# A nanobody against the strand and helix of a bacterial nucleotidyltransferase domain

The site on this bacterial nucleotidyltransferase domain-containing protein posed a problem of mixed chemistry. A strand bearing leucines and a tyrosine ran beside a lysine-rich helix, so nonpolar surface was interspersed with charges and exposed backbone. A binder had to cover that surface without stripping water from polar groups and leaving them unpaired. Every structure and outcome described here was computed, and none was measured.

Target sequence: MVTKQQIKQLTMKIVRDFNPVRVILFGSYGYGEPDENSDVDLLVVLPSVENRIRKSSEIHRSVFSGFPLDVIVYSEQSLNERLKKEDFFLREIIQKGQLLYETPDA

Starting nanobody: EVQLVESGGGLVQAGESLRLSCAASGSLSKYKLVGWYRQPPGKQREGVAAIMALDIEKYAESVKGRFAISKANAKNTVYLQMNSLRPEDTAVYYCKVLLGIIDYWGQGTQVTVSS

Folding the sequences together gives this model.
Amino acid sequence: MVTKQQIKQLTMKIVRDFNPVRVILFGSYGYGEPDENSDVDLLVVLPSVENRIRKSSEIHRSVFSGFPLDVIVYSEQSLNERLKKEDFFLREIIQKGQLLYETPDA
Amino acid sequence: EVQLVESGGGLVQAGESLRLSCAASGSLSKYKLVGWYRQPPGKQREGVAAIMALDIEKYAESVKGRFAISKANAKNTVYLQMNSLRPEDTAVYYCKVLLGIIDYWGQGTQVTVSS
Repeated sequence: MVTKQQIKQLTMKIVRDFNPVRVILFGSYGYGEPDENSDVDLLVVLPSVENRIRKSSEIHRSVFSGFPLDVIVYSEQSLNERLKKEDFFLREIIQKGQLLYETPDA
Repeated sequence: EVQLVESGGGLVQAGESLRLSCAASGSLSKYKLVGWYRQPPGKQREGVAAIMALDIEKYAESVKGRFAISKANAKNTVYLQMNSLRPEDTAVYYCKVLLGIIDYWGQGTQVTVSS
């Protein structure tokens, strides 16, 4: 099982290296009941993103978490566009997720 | 509905300290974020300090090392200790909490730092 301290340390690495607008913990560690097979699920919101899939892979390689990790990436603009289209998956993350980081400029 | 009441503002000399308090009407544990923001004269509101999940703290670069955010869960109160105050810290200071997807703001308290 991944600990609170491990998730905190991971978050601070992402903040330091990628300067996100927000980092949100979702899934079983965020609002469910995690087990030994559960991923840590993060939504990382960046100021801008050219390719979300490539940026996610870059973050995965950079942090080398040592535990199962799933990172999804949105720019602030693309996240807002998806929420306006009533994307229930993203809406649940925003409503129920744990806010691990938000930049002071937001 | 959330009610936030800030206090502790006032007029001080540069180099002095102030401590702001924000009393919340409900339990702090319900909030995704508790924090302090400020609006300097003629400028947009900007973030100062916040406590997020897992007790992660964030500070604006201009206040790091001088300001400290804290909370007392038993008192439903958020604090901002402001040390080594400068004239550029002059602003209306607001407490904010995030409940679900909704931001709630206090009325603000004026901090004026004279040289």

Residues are numbered sequentially along each chain, not by an antibody scheme.

In the starting model, M52 and A53 of the binder's CDR2 lay along the target strand from Q98 to E102. Binder L54, D55 and I56 reached the target's first helix, and binder K58 rested against target Y101 and P104. CDR1 contributed K32 and L33. From CDR3, I101 lay against target I94 and Q95, while K96 formed a salt bridge with target E102. Each trial was made on, and compared with, the best design so far, called the incumbent.

## CDR3 and the tip of CDR2

Trial 1, G100W in CDR3, was predicted to destabilize the complex. The glycine had only grazed target Q95, and with tryptophan the nanobody could not be placed reliably. The loop may have needed glycine's flexibility or lacked room for an indole.

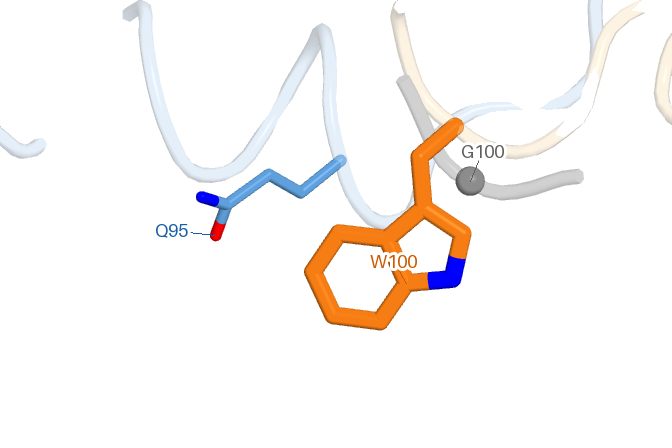
G100W beside target Q95, with the old residue in gray, the new side chain in orange and the target's residues in blue. Here and below, any dashes link polar atoms that lie close in one sampled model; the text follows the consensus of the predictions, so the two can differ.

Trial 2, L54Q+D55W at the tip of CDR2, gave a predicted loss. L54 had nestled among target K4, I7, K8 and L100, and D55 had formed a salt bridge with K4. The variant had no dependable binding mode. Either making the leucine polar or removing the charge could have been responsible.

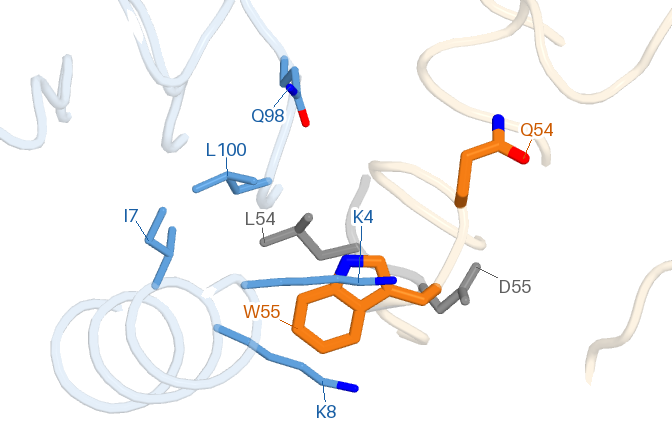
L54Q+D55W laid onto the earlier design's pose, with target K4, I7, K8 and L100.

In trial 3, M52V+A53W in CDR2 was predicted to be deleterious. M52 had covered target L100, Y101 and E102, while A53 lay against target Q98 and L100 and shared a backbone hydrogen bond with L99. The new pose was uncertain. Backbones so close probably left little room for tryptophan, though the shorter valine may also have cost packing.

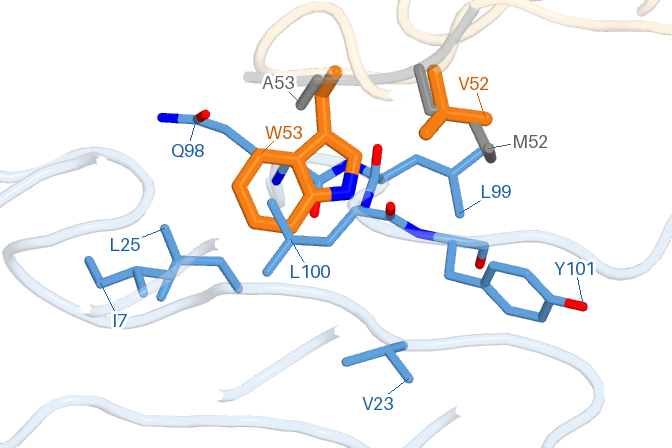
M52V+A53W superimposed on the earlier design's pose, near target Q98, L99, L100 and Y101.

Trial 4 made L54Y alone, and the result was a predicted loss. The leucine's seat between the target helix and L100 gave way to an unresolved interface. Tyrosine is largely nonpolar too, so its greater length, rigid ring or hydroxyl may have been the difficulty.

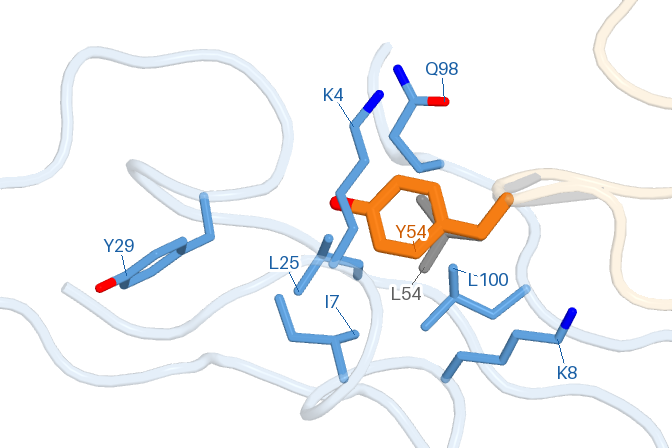
L54Y among target K4, I7, K8, L25, Y29 and L100.

The CDR3 change L98D, in trial 5, was predicted to destabilize the complex. The leucine had made only glancing contact with target L99, yet the variant found no convincing pose. So small a contact explained little, although a carboxylate near target L99 and E102 could have been unwelcome.

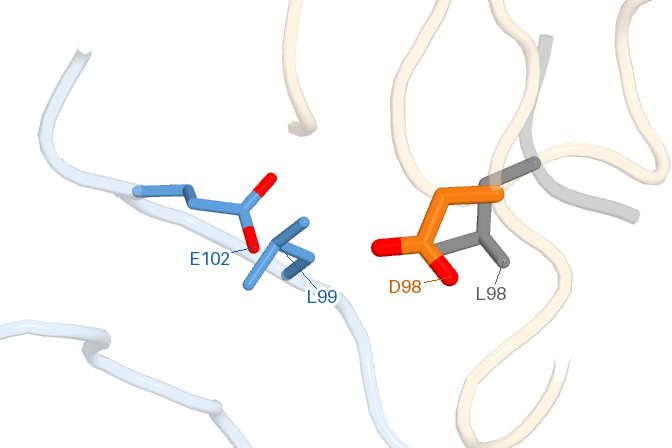
Binder L98D with target L99 and E102.

Trial 6, L54V+D55E, brought a large predicted loss. Neither the leucine's packing nor the salt bridge to target K4 could be followed into a trustworthy model. Both changes preserved chemical class, which suggested that reach and shape mattered at this tip, but their effects could not be separated.

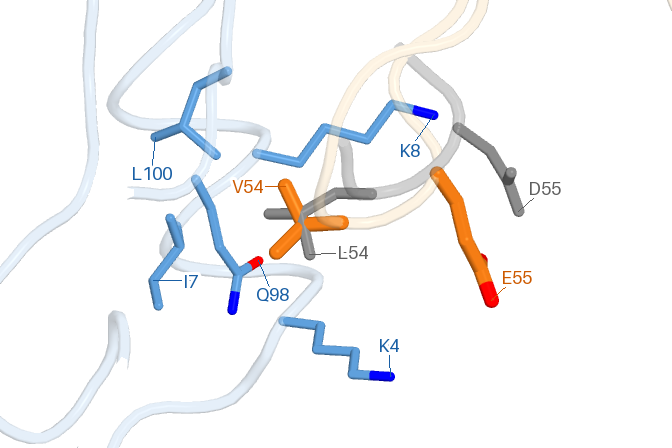
L54V+D55E beside target K4, I7, K8 and L100.

## CDR1 and CDR2 along the target strand

Trial 7 combined K32M+Y59M and was predicted to be deleterious. In CDR1, K32 had hydrogen-bonded to the backbone of target Q95 and G97, whereas Y59 in CDR2 merely brushed target P104. The variant's placement was unreliable. Methionine cannot replace lysine's donor group, making K32M the likelier cause. The starting design remained the incumbent.

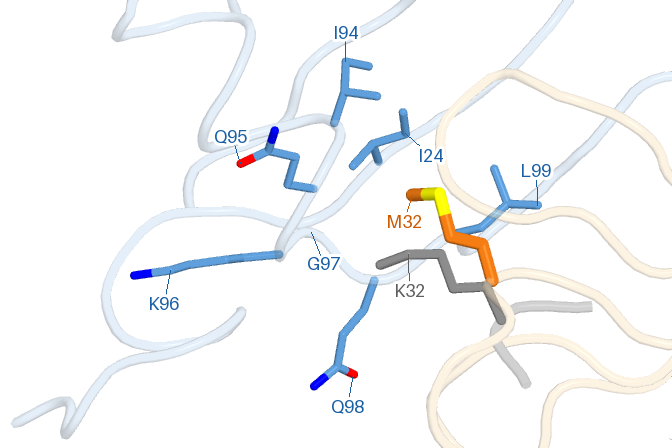
K32M near target I94, Q95, K96 and G97.

Trial 8, M52F, was predicted to stabilize the complex. Phenylalanine kept the methionine's contacts with target L100, Y101 and E102 and added L99, although binder K58 lost touch with target P104. A broad, rigid ring plausibly covered the strand better than a flexible chain. M52F was carried forward.

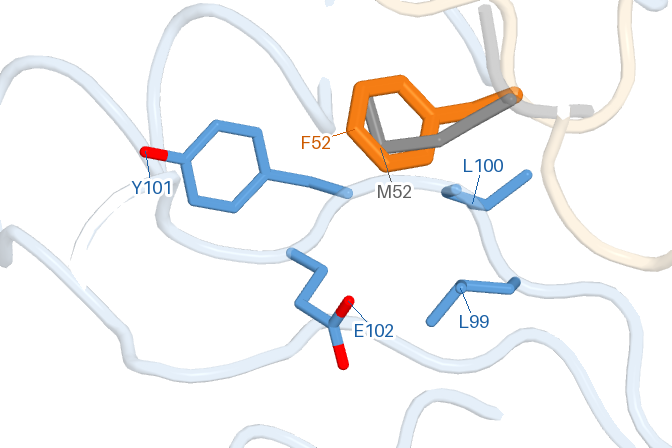
M52F against target L99, L100, Y101 and E102.

With L33M+K58T, trial 9 produced a large predicted gain. The partners stayed the same: binder residue 33 lay against target L99, and residue 58 against target Y101. Nearby, binder K32 acquired a hydrogen bond to the backbone of target I94. Methionine may have let CDR1 settle more closely, but neither change could be credited alone. Both joined F52 in the incumbent.

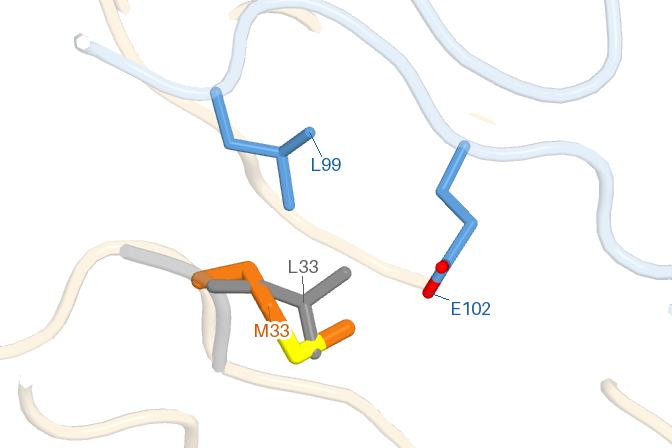
L33M beside target L99 and E102.

Trial 10, M33A+F52M, was predicted to be strongly deleterious. Alanine scarcely reached target L99, on which M33 had rested, while methionine at 52 touched the same strand residues as the ring had. Thinner cover over L99 probably contributed, alongside the reversal of a change that had been favorable by itself.

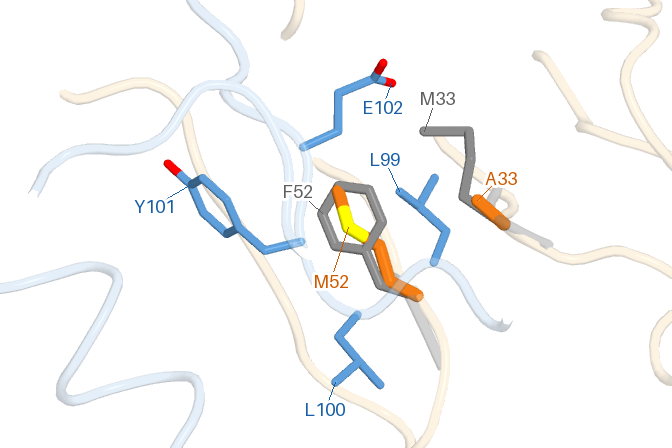
M33A+F52M with target L99, L100, Y101 and E102.

In trial 11, A53L+T58I gave a large predicted loss. In the incumbent, A53 touched target Q98 and paired with the backbone of L99, and T58 met target Y101. No credible arrangement emerged for the variant. As in trial 3, crowding at position 53 was a reasonable suspicion, though each trial carried a second change.

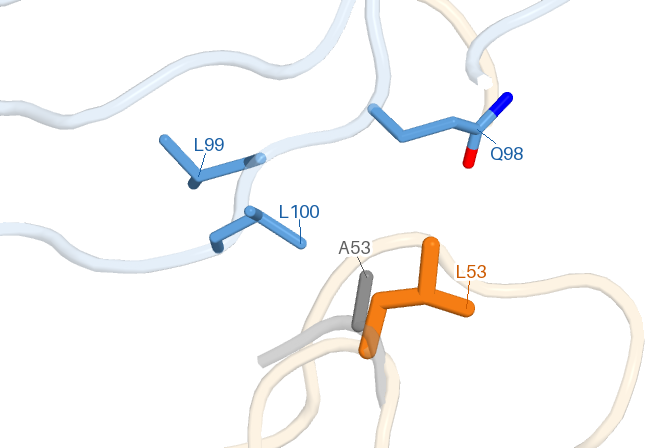
A53L next to target Q98, L99 and L100.

## The CDR2 flank and the polar rim

Trial 12 tested Y59M alone, which was predicted to be neutral. Neither side chain held a persistent contact with the target, and the incumbent kept its tyrosine. This supported K32M as the source of the loss in trial 7, although the background had since changed.

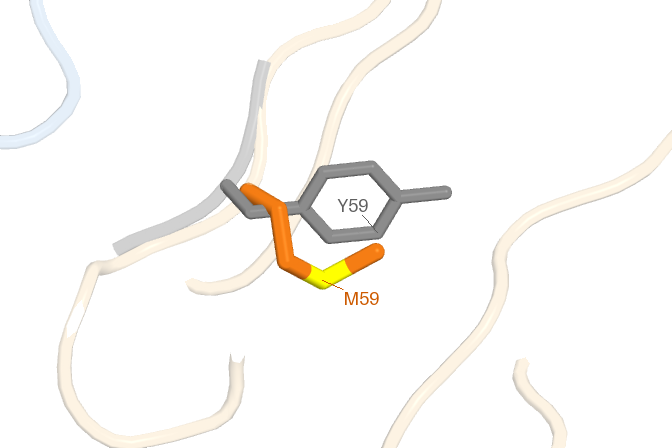
Y59M, with no target residue near enough to be drawn.

T58W, in trial 13, left the predicted stability essentially unchanged. Tryptophan retained target Y101 and reached P104, which binder Y37 now also touched. However, the backbone hydrogen bond between binder G47 and target P104 disappeared, and binder D103 came close to the like-charged target E102. These effects may have cancelled, and T58 stayed.

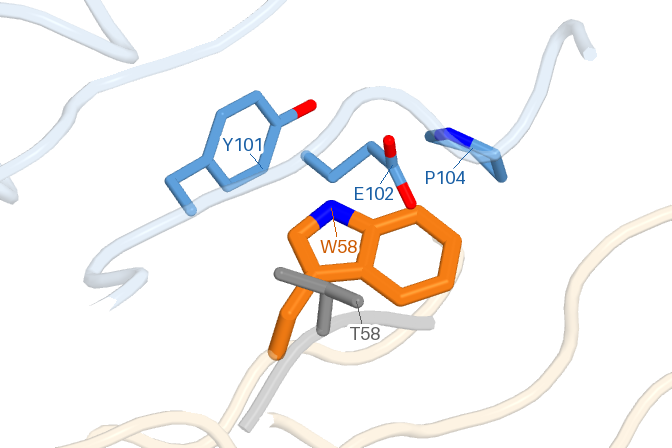
T58W with target Y101, E102 and P104.

Trial 14, D55W+T58K, was predicted to destabilize the complex severely. In this incumbent D55 no longer bridged to target K4 and only skimmed K8, as did the tryptophan. Lysine, like threonine, lay against target Y101. The contacts did not explain the loss, although both changes made the binder more positive near a lysine-rich helix.

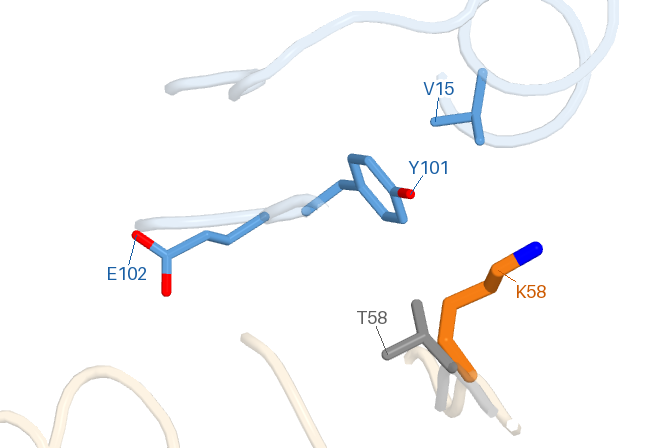
T58K near target V15, Y101 and E102.

For K32G+T58E, trial 15 returned a large predicted loss. Glycine gave up the lysine's hydrogen bonds to the backbone of target I94, Q95 and G97, leaving only a faint contact with L99. Glutamate still met target Y101. Carbonyls at a helix end are natural partners for an ammonium group, so losing K32 was the more evident cost, though the new charge at 58 could have added to it.

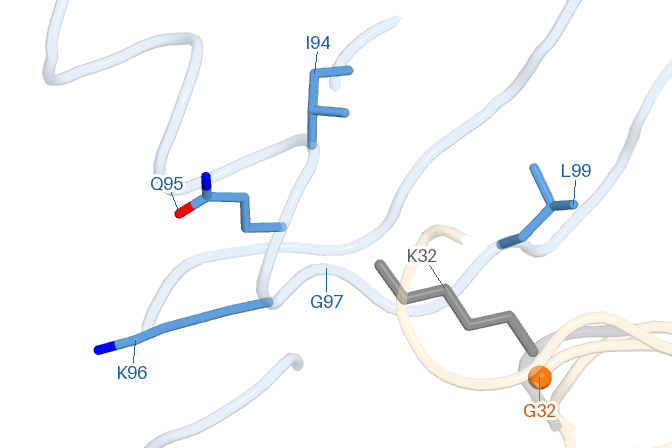
K32G beside target I94, Q95, G97 and L99.

## CDR2 from the target helix to the C-terminal loop

Trial 16, F52Y+D55W, was predicted to be strongly deleterious. Tyrosine kept the ring's contacts and added a hydrogen bond to the backbone of target E102, and tryptophan now leaned on target K4. Meanwhile, the salt bridge from binder K96 to E102 was lost. The new contacts may not have repaid that loss, but D55W had also figured in trial 14, so the hydroxyl could not be singled out.

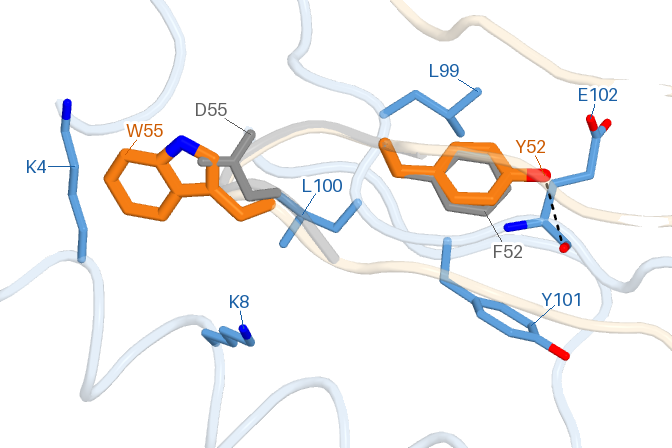
F52Y+D55W with target K4, K8 and the strand from L99 to E102.

In trial 17, D55E was predicted to be neutral. Glutamate, like aspartate, made only marginal contact with target K8, and the incumbent kept D55. An acid of either length seemed acceptable here, which pointed to L54V as the probable liability in trial 6.

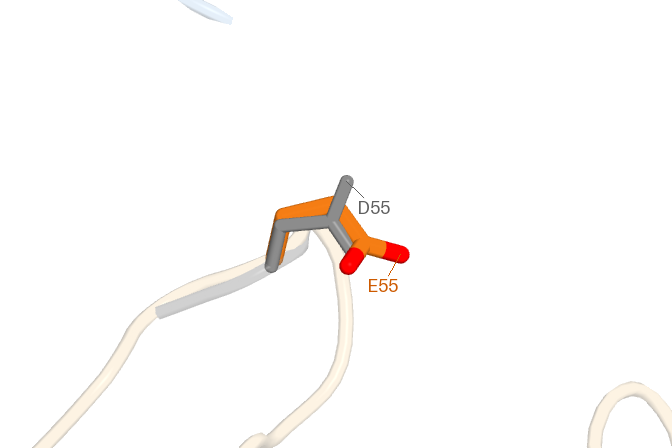
D55E, with no target residue close enough to appear.

Trial 18, L54S, caused a large predicted loss. The leucine had spanned target K4, I7 and L100, and with serine the complex had no well-defined pose. A small polar group presumably could not fill the space between those aliphatic side chains and the lysine's hydrocarbon stem. Taken with tyrosine, glutamine and valine, this suggested a need for both leucine's shape and its hydrophobicity.

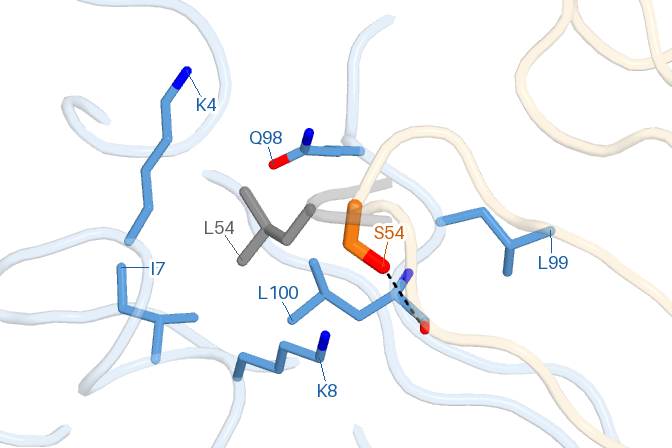
L54S among target K4, I7, K8 and L100.

Trial 19, K30Q+T58V, was predicted to be beneficial. Valine, which has a methyl in place of threonine's hydroxyl, kept the contact with target Y101 and added P104. Position 30 in CDR1 had no lasting target contact before or after. Compact nonpolar packing was the visible explanation, though removing the lysine's charge may also have helped. Both changes were kept.

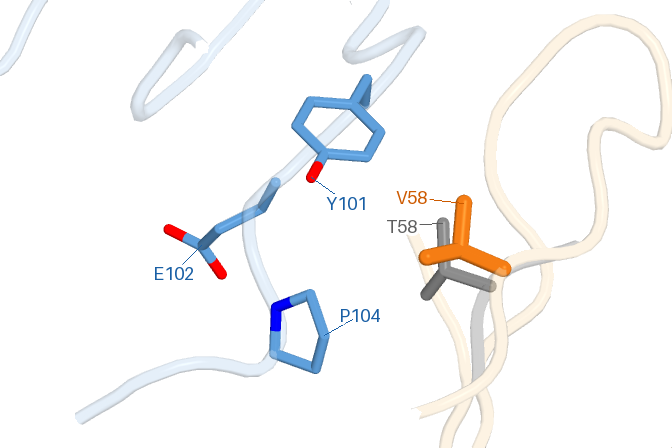
T58V beside target Y101, E102 and P104.

## The whole interface

The best design was that of trial 19, carrying K30Q+L33M+M52F+K58V relative to the start. It represented a large predicted gain over the starting nanobody, and its interface was modelled with confidence.

Final nanobody: EVQLVESGGGLVQAGESLRLSCAASGSLSQYKMVGWYRQPPGKQREGVAAIFALDIEVYAESVKGRFAISKANAKNTVYLQMNSLRPEDTAVYYCKVLLGIIDYWGQGTQVTVSS

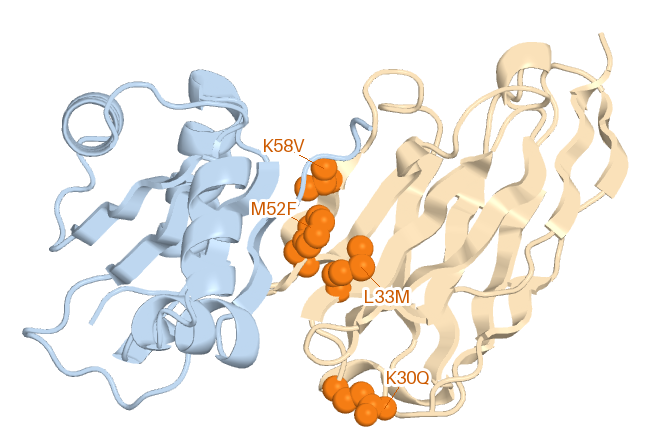
The final complex, with the target in pale blue, the binder in pale orange and the side chains that differ from the start as orange spheres.

The predictions favored a binder that laid closely fitted nonpolar side chains along the target strand. That meant phenylalanine at 52 over target L99 to E102, and leucine at 54, supported by I56, between the target helix and L100. Methionine at 33 on target L99 and valine at 58 on target Y101 and P104 completed the patch, although each arrived with another change. Alanine at 53 appeared to leave room for the backbones to pair.

Around this patch, the favored models kept binder K32 donating hydrogen bonds to the backbone of target I94, Q95 and G97, and binder K96 paired with target E102. Framework G47 bonded to the backbone of target P104, and binder I101 rested on target Q95. Position 55 accepted either acid, and position 59 tolerated methionine.

The predictions argued against every replacement tried for binder L54, and against tryptophan at 100 or aspartate at 98 in CDR3. On the less direct evidence of paired changes, they also disfavored removing K32, shrinking residue 33, enlarging A53, and placing tyrosine at 52 or tryptophan at 55. Extra contact was not enough for a predicted gain, and the designs that fared best improved their packing while keeping the polar links to the target's backbone and E102.